The target was the bacterial sulfur carrier protein ThiS.

Target sequence: MVCVKVNGRQETLPENYTITQLLSQKELDASYVVVQLNFEIIERSLLSETILNEGDQLEILKFLGGG

Starting antibody Fv, numbered sequentially along each chain: VH: QVQLVQSGAEVKKPGSSVKVSCKASGGTSDYYAITWVRQAPGQGLEYLGYIMMVDGNSNYNEKFKGRVTITADKSTSTAYMELSSLRSEDTAVYYCARNDLEKLGENYNTEVWGQGTMVTVSS VL: DVVMTQSPLSLPVTLGQPASISCRSSQSLLDLEGDNYLNWFQQRPGQSPRRLIYKASIRDSGVPDRFSGSGSGTDFTLKISRVEAEDVGVYYCMQHRHSPPTFGQGTKLEIK

This is the structural model for those sequences.
Amino acid sequence: MVCVKVNGRQETLPENYTITQLLSQKELDASYVVVQLNFEIIERSLLSETILNEGDQLEILKFLGGG
Amino acid sequence: QVQLVQSGAEVKKPGSSVKVSCKASGGTSDYYAITWVRQAPGQGLEYLGYIMMVDGNSNYNEKFKGRVTITADKSTSTAYMELSSLRSEDTAVYYCARNDLEKLGENYNTEVWGQGTMVTVSS
Amino acid sequence: DVVMTQSPLSLPVTLGQPASISCRSSQSLLDLEGDNYLNWFQQRPGQSPRRLIYKASIRDSGVPDRFSGSGSGTDFTLKISRVEAEDVGVYYCMQHRHSPPTFGQGTKLEIK
Repeated sequence: MVCVKVNGRQETLPENYTITQLLSQKELDASYVVVQLNFEIIERSLLSETILNEGDQLEILKFLGGG
Repeated sequence: QVQLVQSGAEVKKPGSSVKVSCKASGGTSDYYAITWVRQAPGQGLEYLGYIMMVDGNSNYNEKFKGRVTITADKSTSTAYMELSSLRSEDTAVYYCARNDLEKLGENYNTEVWGQGTMVTVSS
Repeated sequence: DVVMTQSPLSLPVTLGQPASISCRSSQSLLDLEGDNYLNWFQQRPGQSPRRLIYKASIRDSGVPDRFSGSGSGTDFTLKISRVEAEDVGVYYCMQHRHSPPTFGQGTKLEIK
């Protein structure tokens, strides 16, 4: 288990957990969000292969769309 | 204060294409999305798609996939919506709207609308 | 697509009286964090739409407190405690929990 800060809250996640898995757990559509890992935007093509490690800080940003 | 200004009204023939612009003015970061919505005369609102200005990612209503293309120019803070193979039922006012990106769980979000662009498709 | 059903579609109201608009979603709009992805919009005659309420119950900046939203999951309500002349227009609910975002048919509010 690793401890990650997600949008300012501590979360305990399985080891080898990807950003894609975290988004799926949260029922978020990746096409509607922007993800920053340790203050850098993660390219969408890398979400499924980017593993969350102990002490990582993740910011999930979205718009409350519908124009 | 951010304002969205859209390009002017267009009259088009069936089978042609239209490209509507939406320029954000008033100085902004690129952490926002531009959403496109249309409204046929006397009808309700219909979602077309959006673009994230920060990374250019776009998403479309499947109903319009293959006919709608949404693009952006970050250097001019302008988004574009192009609709091809126009039909008479595409006659509508086309709106853009801006939503700033916010962290999940936060309860503040800013939304601004453009003035609308009338597109008339007639033979 | 998620179907959003509004009721009533036409709403004549006497000035100063309350108004209530119902919106029902064919699927739940509630996320795991407890937020409902339901917005309410107002479109005055000849104007662009304006968001009034987001997350089912949160008023946008500058929206009078006579507007309130409630509900969760599939059933939502917009209330105007005292209708004013400026409230004339069409009101739409919209979901953005499921792709594509979809709107209700609209409710036309008129002063009788």

Every structure and outcome described here was computed rather than measured, with effects on binding judged from the interfaces of predicted complexes.

The first trial combined VH L101V with VL Y54V, and predicted binding was weaker. VH L101, in CDR-H3, had rested against target V34, K62 and F63, while the framework residue VL Y54 had touched target L64. The variant could not be placed reliably on the target, so its contacts were unknown. Valine may have been too short at either site, but the two effects could not be separated. The starting design remained the parent sequence.

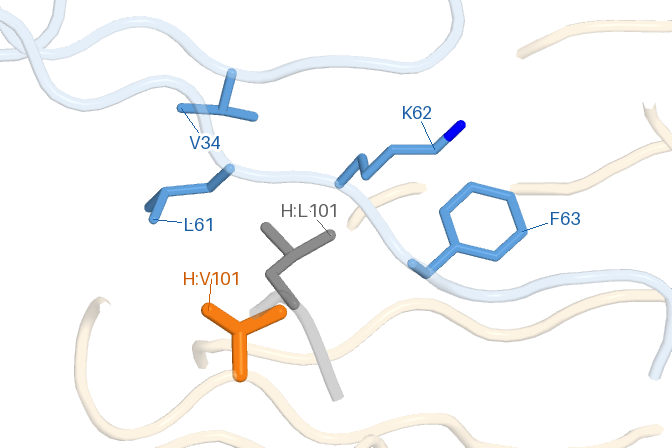
VH L101V is overlaid on the parent's pose near target V34, L61, K62 and F63, with the old side chain gray, the new one orange and target residues blue. Throughout, dashed lines are the polar contacts of just the one model drawn; the description keeps to bonds found in a majority of the models.

With VH N57H and VL H96T, the second trial gave stronger predicted binding. In CDR-H2, VH H57 kept the asparagine's hydrogen bond to the backbone of target S31 and its contact with target R44, and added packing against S31. In CDR-L3, VL T96 met target L64 as the histidine had. Elsewhere, VL Y37 exchanged packing against target K62 for target G65, and VH N109 left target L64. The flat imidazole ring may have fitted the surface around target S31 more closely, although neither substitution was tested alone. Both entered the parent sequence.

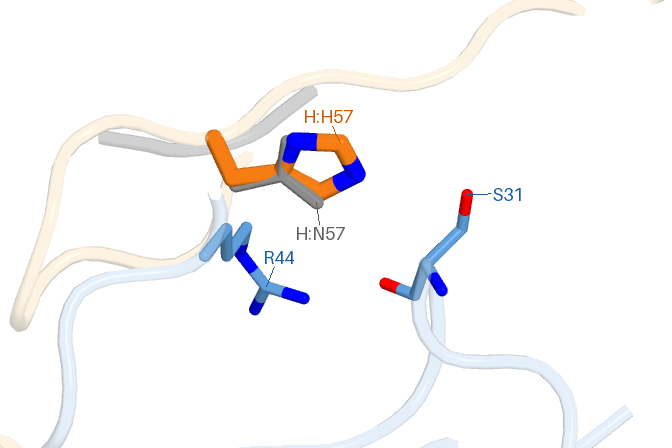
VH N57H is shown with target S31 and R44.

The third trial, VH D55I with VL S99G, left predicted binding about the same. VH D55, in CDR-H2, had formed a salt bridge with target R44, whereas isoleucine lay against target V34 and R44. VL S99, in CDR-L3, had hydrogen-bonded to target Y32, which glycine only grazed. New nonpolar contact may have offset the lost polar bonds, or those bonds may have contributed little. Neither substitution was kept.

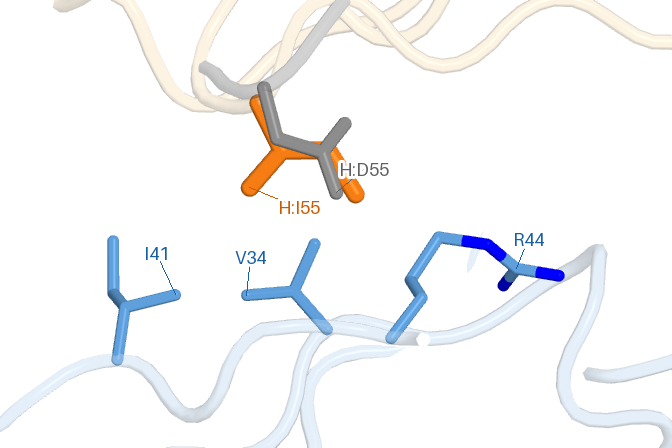
VH D55I is shown beside target V34, I41 and R44.

VH D55G and VH H57Y, paired in the fourth trial, weakened predicted binding. Glycine replaced the salt bridge to target R44 with a hydrogen bond between backbones. The tyrosine left target S31, lay against target V33, V34, I41 and R44, and hydrogen-bonded to the backbone of target V35 and I42. However, the binder shifted on the target, and VH Y31 lost its hold on target Q36 and L61. The larger ring, the more flexible backbone or both may have gained local contacts at the expense of the wider fit. The parent sequence was retained.

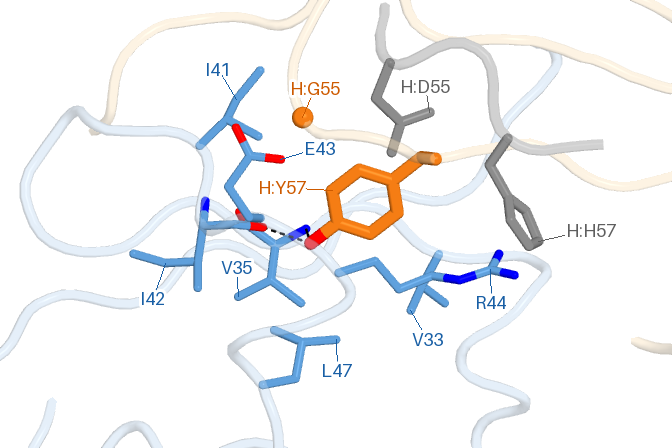
VH H57Y and VH D55G are shown among target V33, V35, I41, I42, E43, R44 and L47.

In the fifth trial, the single substitution VH Y50F strengthened predicted binding. This CDR-H2 tyrosine had set its ring against target Y32 and F63 and hydrogen-bonded to the backbone of target S31. Phenylalanine preserved the ring contacts without that bond, and nearby VH N59 gained a hydrogen bond to target Y32. A hydroxyl group must shed water to enter an interface, and here its bond may not have repaid that cost. VH F50 was carried forward.

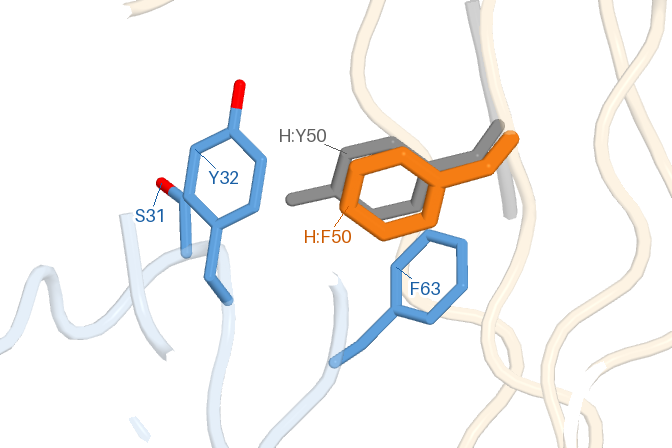
VH Y50F is shown with target S31, Y32 and F63.

The sixth trial introduced VL P101V, with no appreciable effect on predicted binding. The CDR-L3 proline had only brushed target L64, and valine came similarly lightly against target Y32. Elsewhere, VL S99 gained packing against target Y32, while hydrogen bonds from VH N59 to target Y32 and from VH L104 to target I60 disappeared. The position seemed too peripheral for either side chain to matter much, and proline stayed.

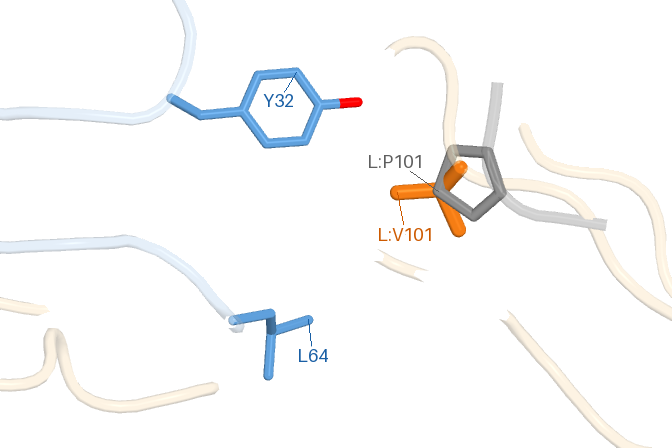
VL P101V is shown near target Y32 and L64.

After VH N99T and VL Y37L in the seventh trial, predicted binding was essentially unchanged. In CDR-H3, threonine maintained the asparagine's contact with target F63. In CDR-L1, VL Y37 had hydrogen-bonded to target K62 and lain against target L64 and G65, whereas leucine scarcely reached K62. VL D31 formed a salt bridge with that lysine, perhaps compensating for the lost partner. The pair was not adopted.

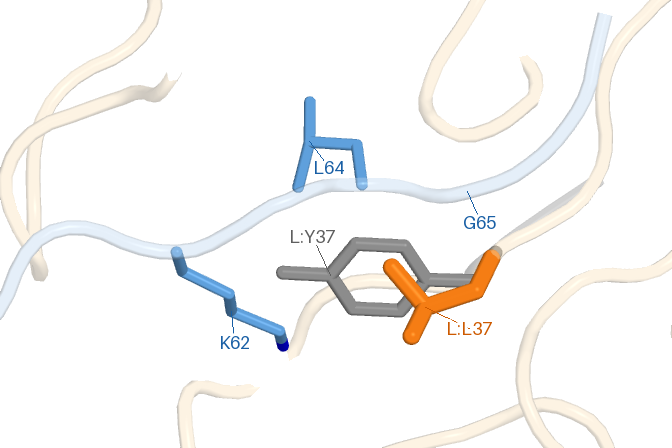
VL Y37L is shown with target K62, L64 and G65.

The eighth trial paired VH K103R with VL L32S, and predicted binding held about level. In CDR-H3, arginine kept the lysine's contact with target L61 and added a salt bridge to target E59. In CDR-L1, leucine had touched target K26 and E27, while serine reached only E27. A gain and a loss could have cancelled, or both could have been negligible. The parent sequence stood.

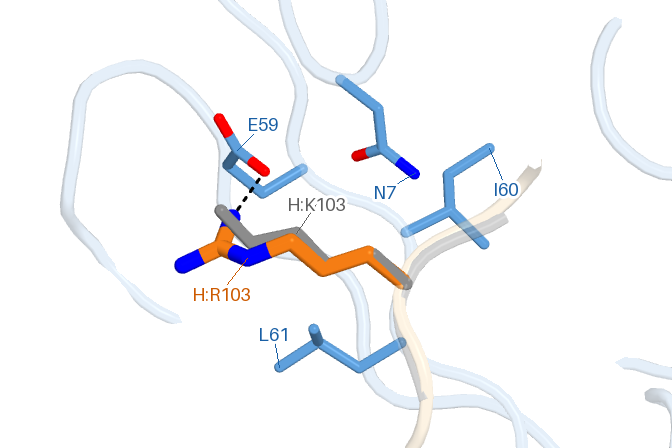
VH K103R is shown beside target N7, E59, I60 and L61.

VL L32S alone, in the ninth trial, also made little difference to predicted binding. The leucine's packing against target K26 and E27 dwindled to glancing contact, which suggested that this charged patch did not need a hydrophobic partner. It also implied that the arginine in the preceding trial had had little loss to offset. Leucine was retained.

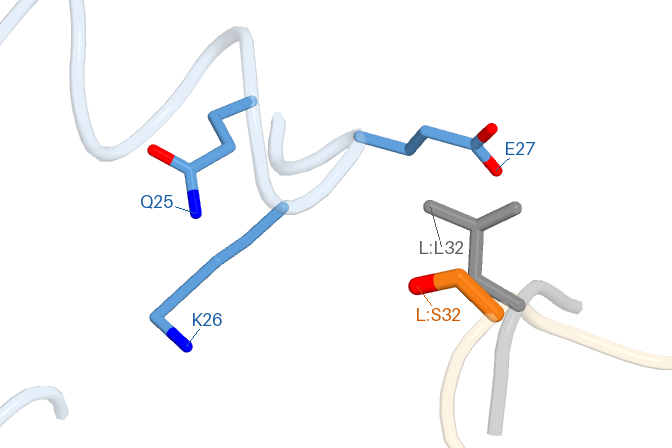
VL L32S is shown with target Q25, K26 and E27.

The tenth trial, VH K103H with VL Y37L, produced predicted binding comparable to that of the parent sequence. Histidine preserved the contact with target L61 and both touched and hydrogen-bonded to target E59. VL L37 again lacked the tyrosine's hydrogen bond and only skimmed target K62 and L64. The compensating salt bridge from VL D31 did not appear this time, so the tyrosine's bond may simply have been dispensable. Neither substitution was carried forward.

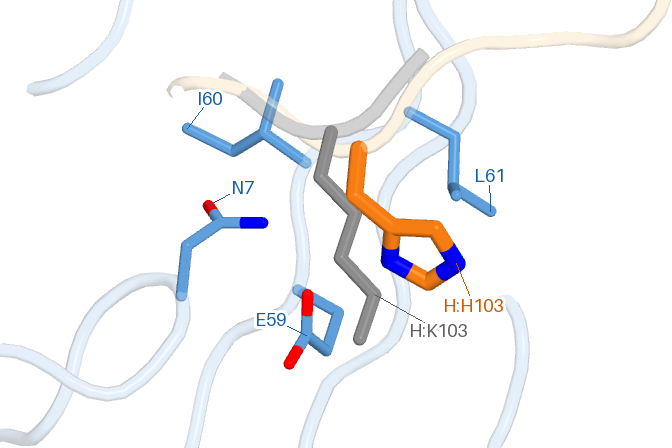
VH K103H is shown near target N7, E59, I60 and L61.

VH N59T and VH L104S came together in the eleventh trial, and predicted binding became stronger. In CDR-H2, threonine gave up the asparagine's hydrogen bond to target Y32 and made only faint contact. In CDR-H3, VH L104 had nestled among target K26, L28, I60 and K62, with a backbone hydrogen bond to I60, whereas serine touched target N7 instead. Elsewhere, VH M52 gained packing against target V34 and VL S99 against target Y32, while VH H57 and VL Y37 lost their hydrogen bonds. These contacts did not readily explain the result, though a smaller side chain may have let the loops settle with less strain. Both substitutions joined the parent sequence, their separate contributions unknown.

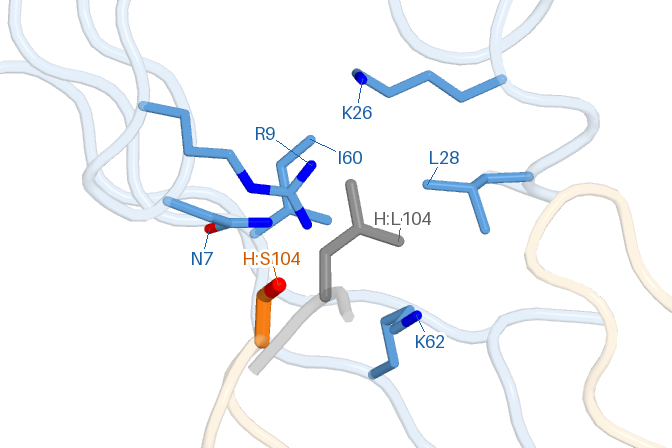
VH L104S is shown among target N7, R9, K26, L28, I60 and K62.

The twelfth trial combined VH Y31L with the reversion VH F50Y and yielded weaker predicted binding. In CDR-H1, VH Y31 had hydrogen-bonded to target Q36 and rested against target I41 and L61, of which leucine retained only L61. VH Y50 recovered its bond to the backbone of target S31, while packing between VH M52 and target V34, and between VL S99 and target Y32, was lost. Either substitution could have contributed, and both were set aside.

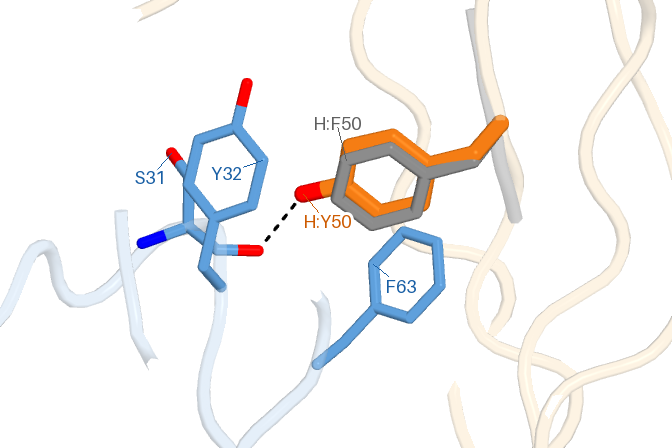
VH F50Y is shown with target S31, Y32 and F63.

With VH K103R and VL S99G in the thirteenth trial, predicted binding stayed much as it was. Arginine touched target L61 just as lysine had, this time without a salt bridge. Glycine again surrendered the serine's hydrogen bond and close contact with target Y32. Its tolerance in two different pairings suggested that this bond added little. The parent sequence was kept.

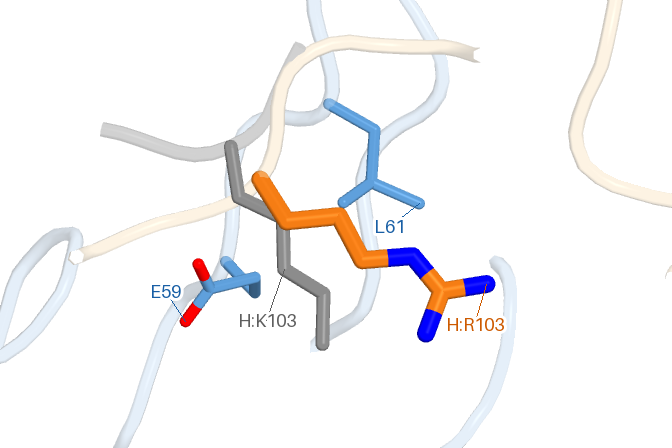
VH K103R is shown beside target E59 and L61.

The fourteenth trial made VH F50Y on its own, and predicted binding weakened. Both rings lay against target Y32 and F63, but tyrosine added the hydrogen bond to the backbone of target S31, and VH M52 again lost target V34. In agreement with the fifth trial, the hydroxyl appeared unfavorable, perhaps because it was costly to bury or constrained the neighboring packing. Since this reversion sufficed to lower predicted binding, the effect of VH Y31L in the twelfth trial remained uncertain. Phenylalanine stayed.

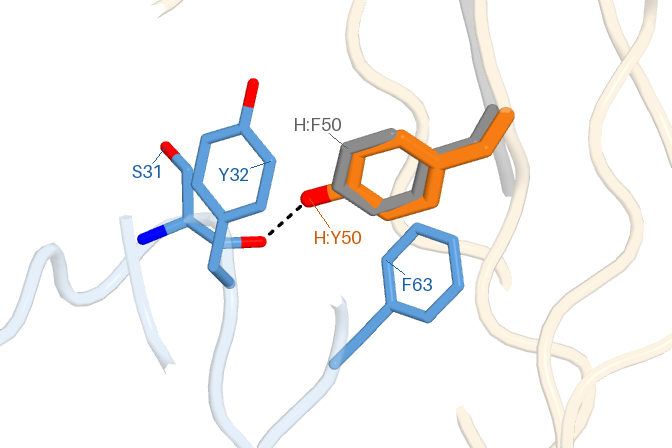
VH F50Y is shown next to target S31, Y32 and F63.

In the fifteenth trial, VH L101H led to weaker predicted binding. Leucine had fitted among target V34, L61, K62 and F63, whereas histidine met only L61 and F63. VH M52 also lost target V34 and VH N99 lost target F63, and a restored hydrogen bond from VL Y37 to target K62 was evidently not enough to compensate. This largely nonpolar patch probably suited leucine better than a flat, polar ring. The first trial was consistent with a need for leucine's length as well, though it had included another substitution. Leucine was retained.

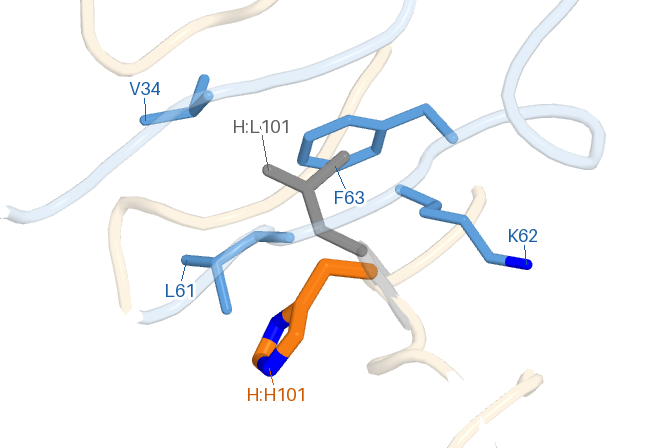
VH L101H is shown with target V34, L61, K62 and F63.

The best design overall was the parent sequence established in the eleventh trial, carrying VH Y50F, N57H, N59T and L104S together with VL H96T. Its predicted binding was far stronger than that of the starting design, and its interface was modelled with confidence.

Final sequence: VH: QVQLVQSGAEVKKPGSSVKVSCKASGGTSDYYAITWVRQAPGQGLEYLGFIMMVDGHSTYNEKFKGRVTITADKSTSTAYMELSSLRSEDTAVYYCARNDLEKSGENYNTEVWGQGTMVTVSS VL: DVVMTQSPLSLPVTLGQPASISCRSSQSLLDLEGDNYLNWFQQRPGQSPRRLIYKASIRDSGVPDRFSGSGSGTDFTLKISRVEAEDVGVYYCMQTRHSPPTFGQGTKLEIK

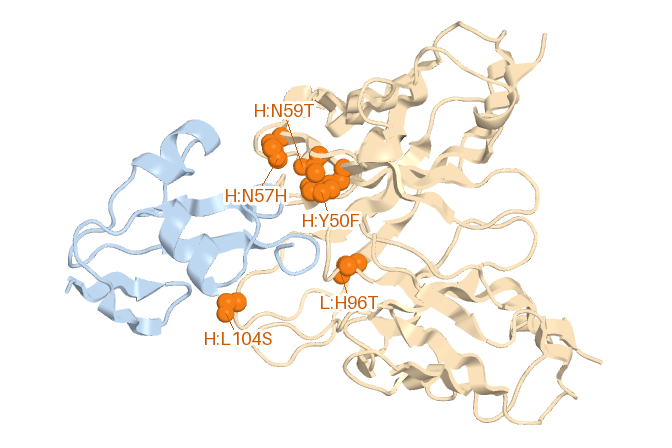
The whole final complex is shown with the target pale blue, the binder pale orange and the side chains that differ from the start as orange spheres.

Taken together, the predictions favored a binder that covered target Y32, V34, L61 and F63 with well-fitted nonpolar side chains. The clearest preferences were for phenylalanine at VH 50 and leucine at VH 101, with VH M52 sharing the same surface. Around this center, VH Y31 bonded to target Q36, the backbone of VH E102 paired with that of target K62, and VH D55 and VL R97 formed salt bridges with target R44 and E27, respectively, although none of these was shown to be essential. Histidine at VH 57 with threonine at VL 96, and threonine at VH 59 with serine at VH 104, were favored as pairs. VH 103 and VL 32, 37, 99 and 101 tolerated the replacements tried, and extra polar bonds to target E59 brought no evident benefit. The predictions argued against tyrosine at VH 50, histidine and possibly valine at VH 101, and the combination of glycine at VH 55 with tyrosine at VH 57.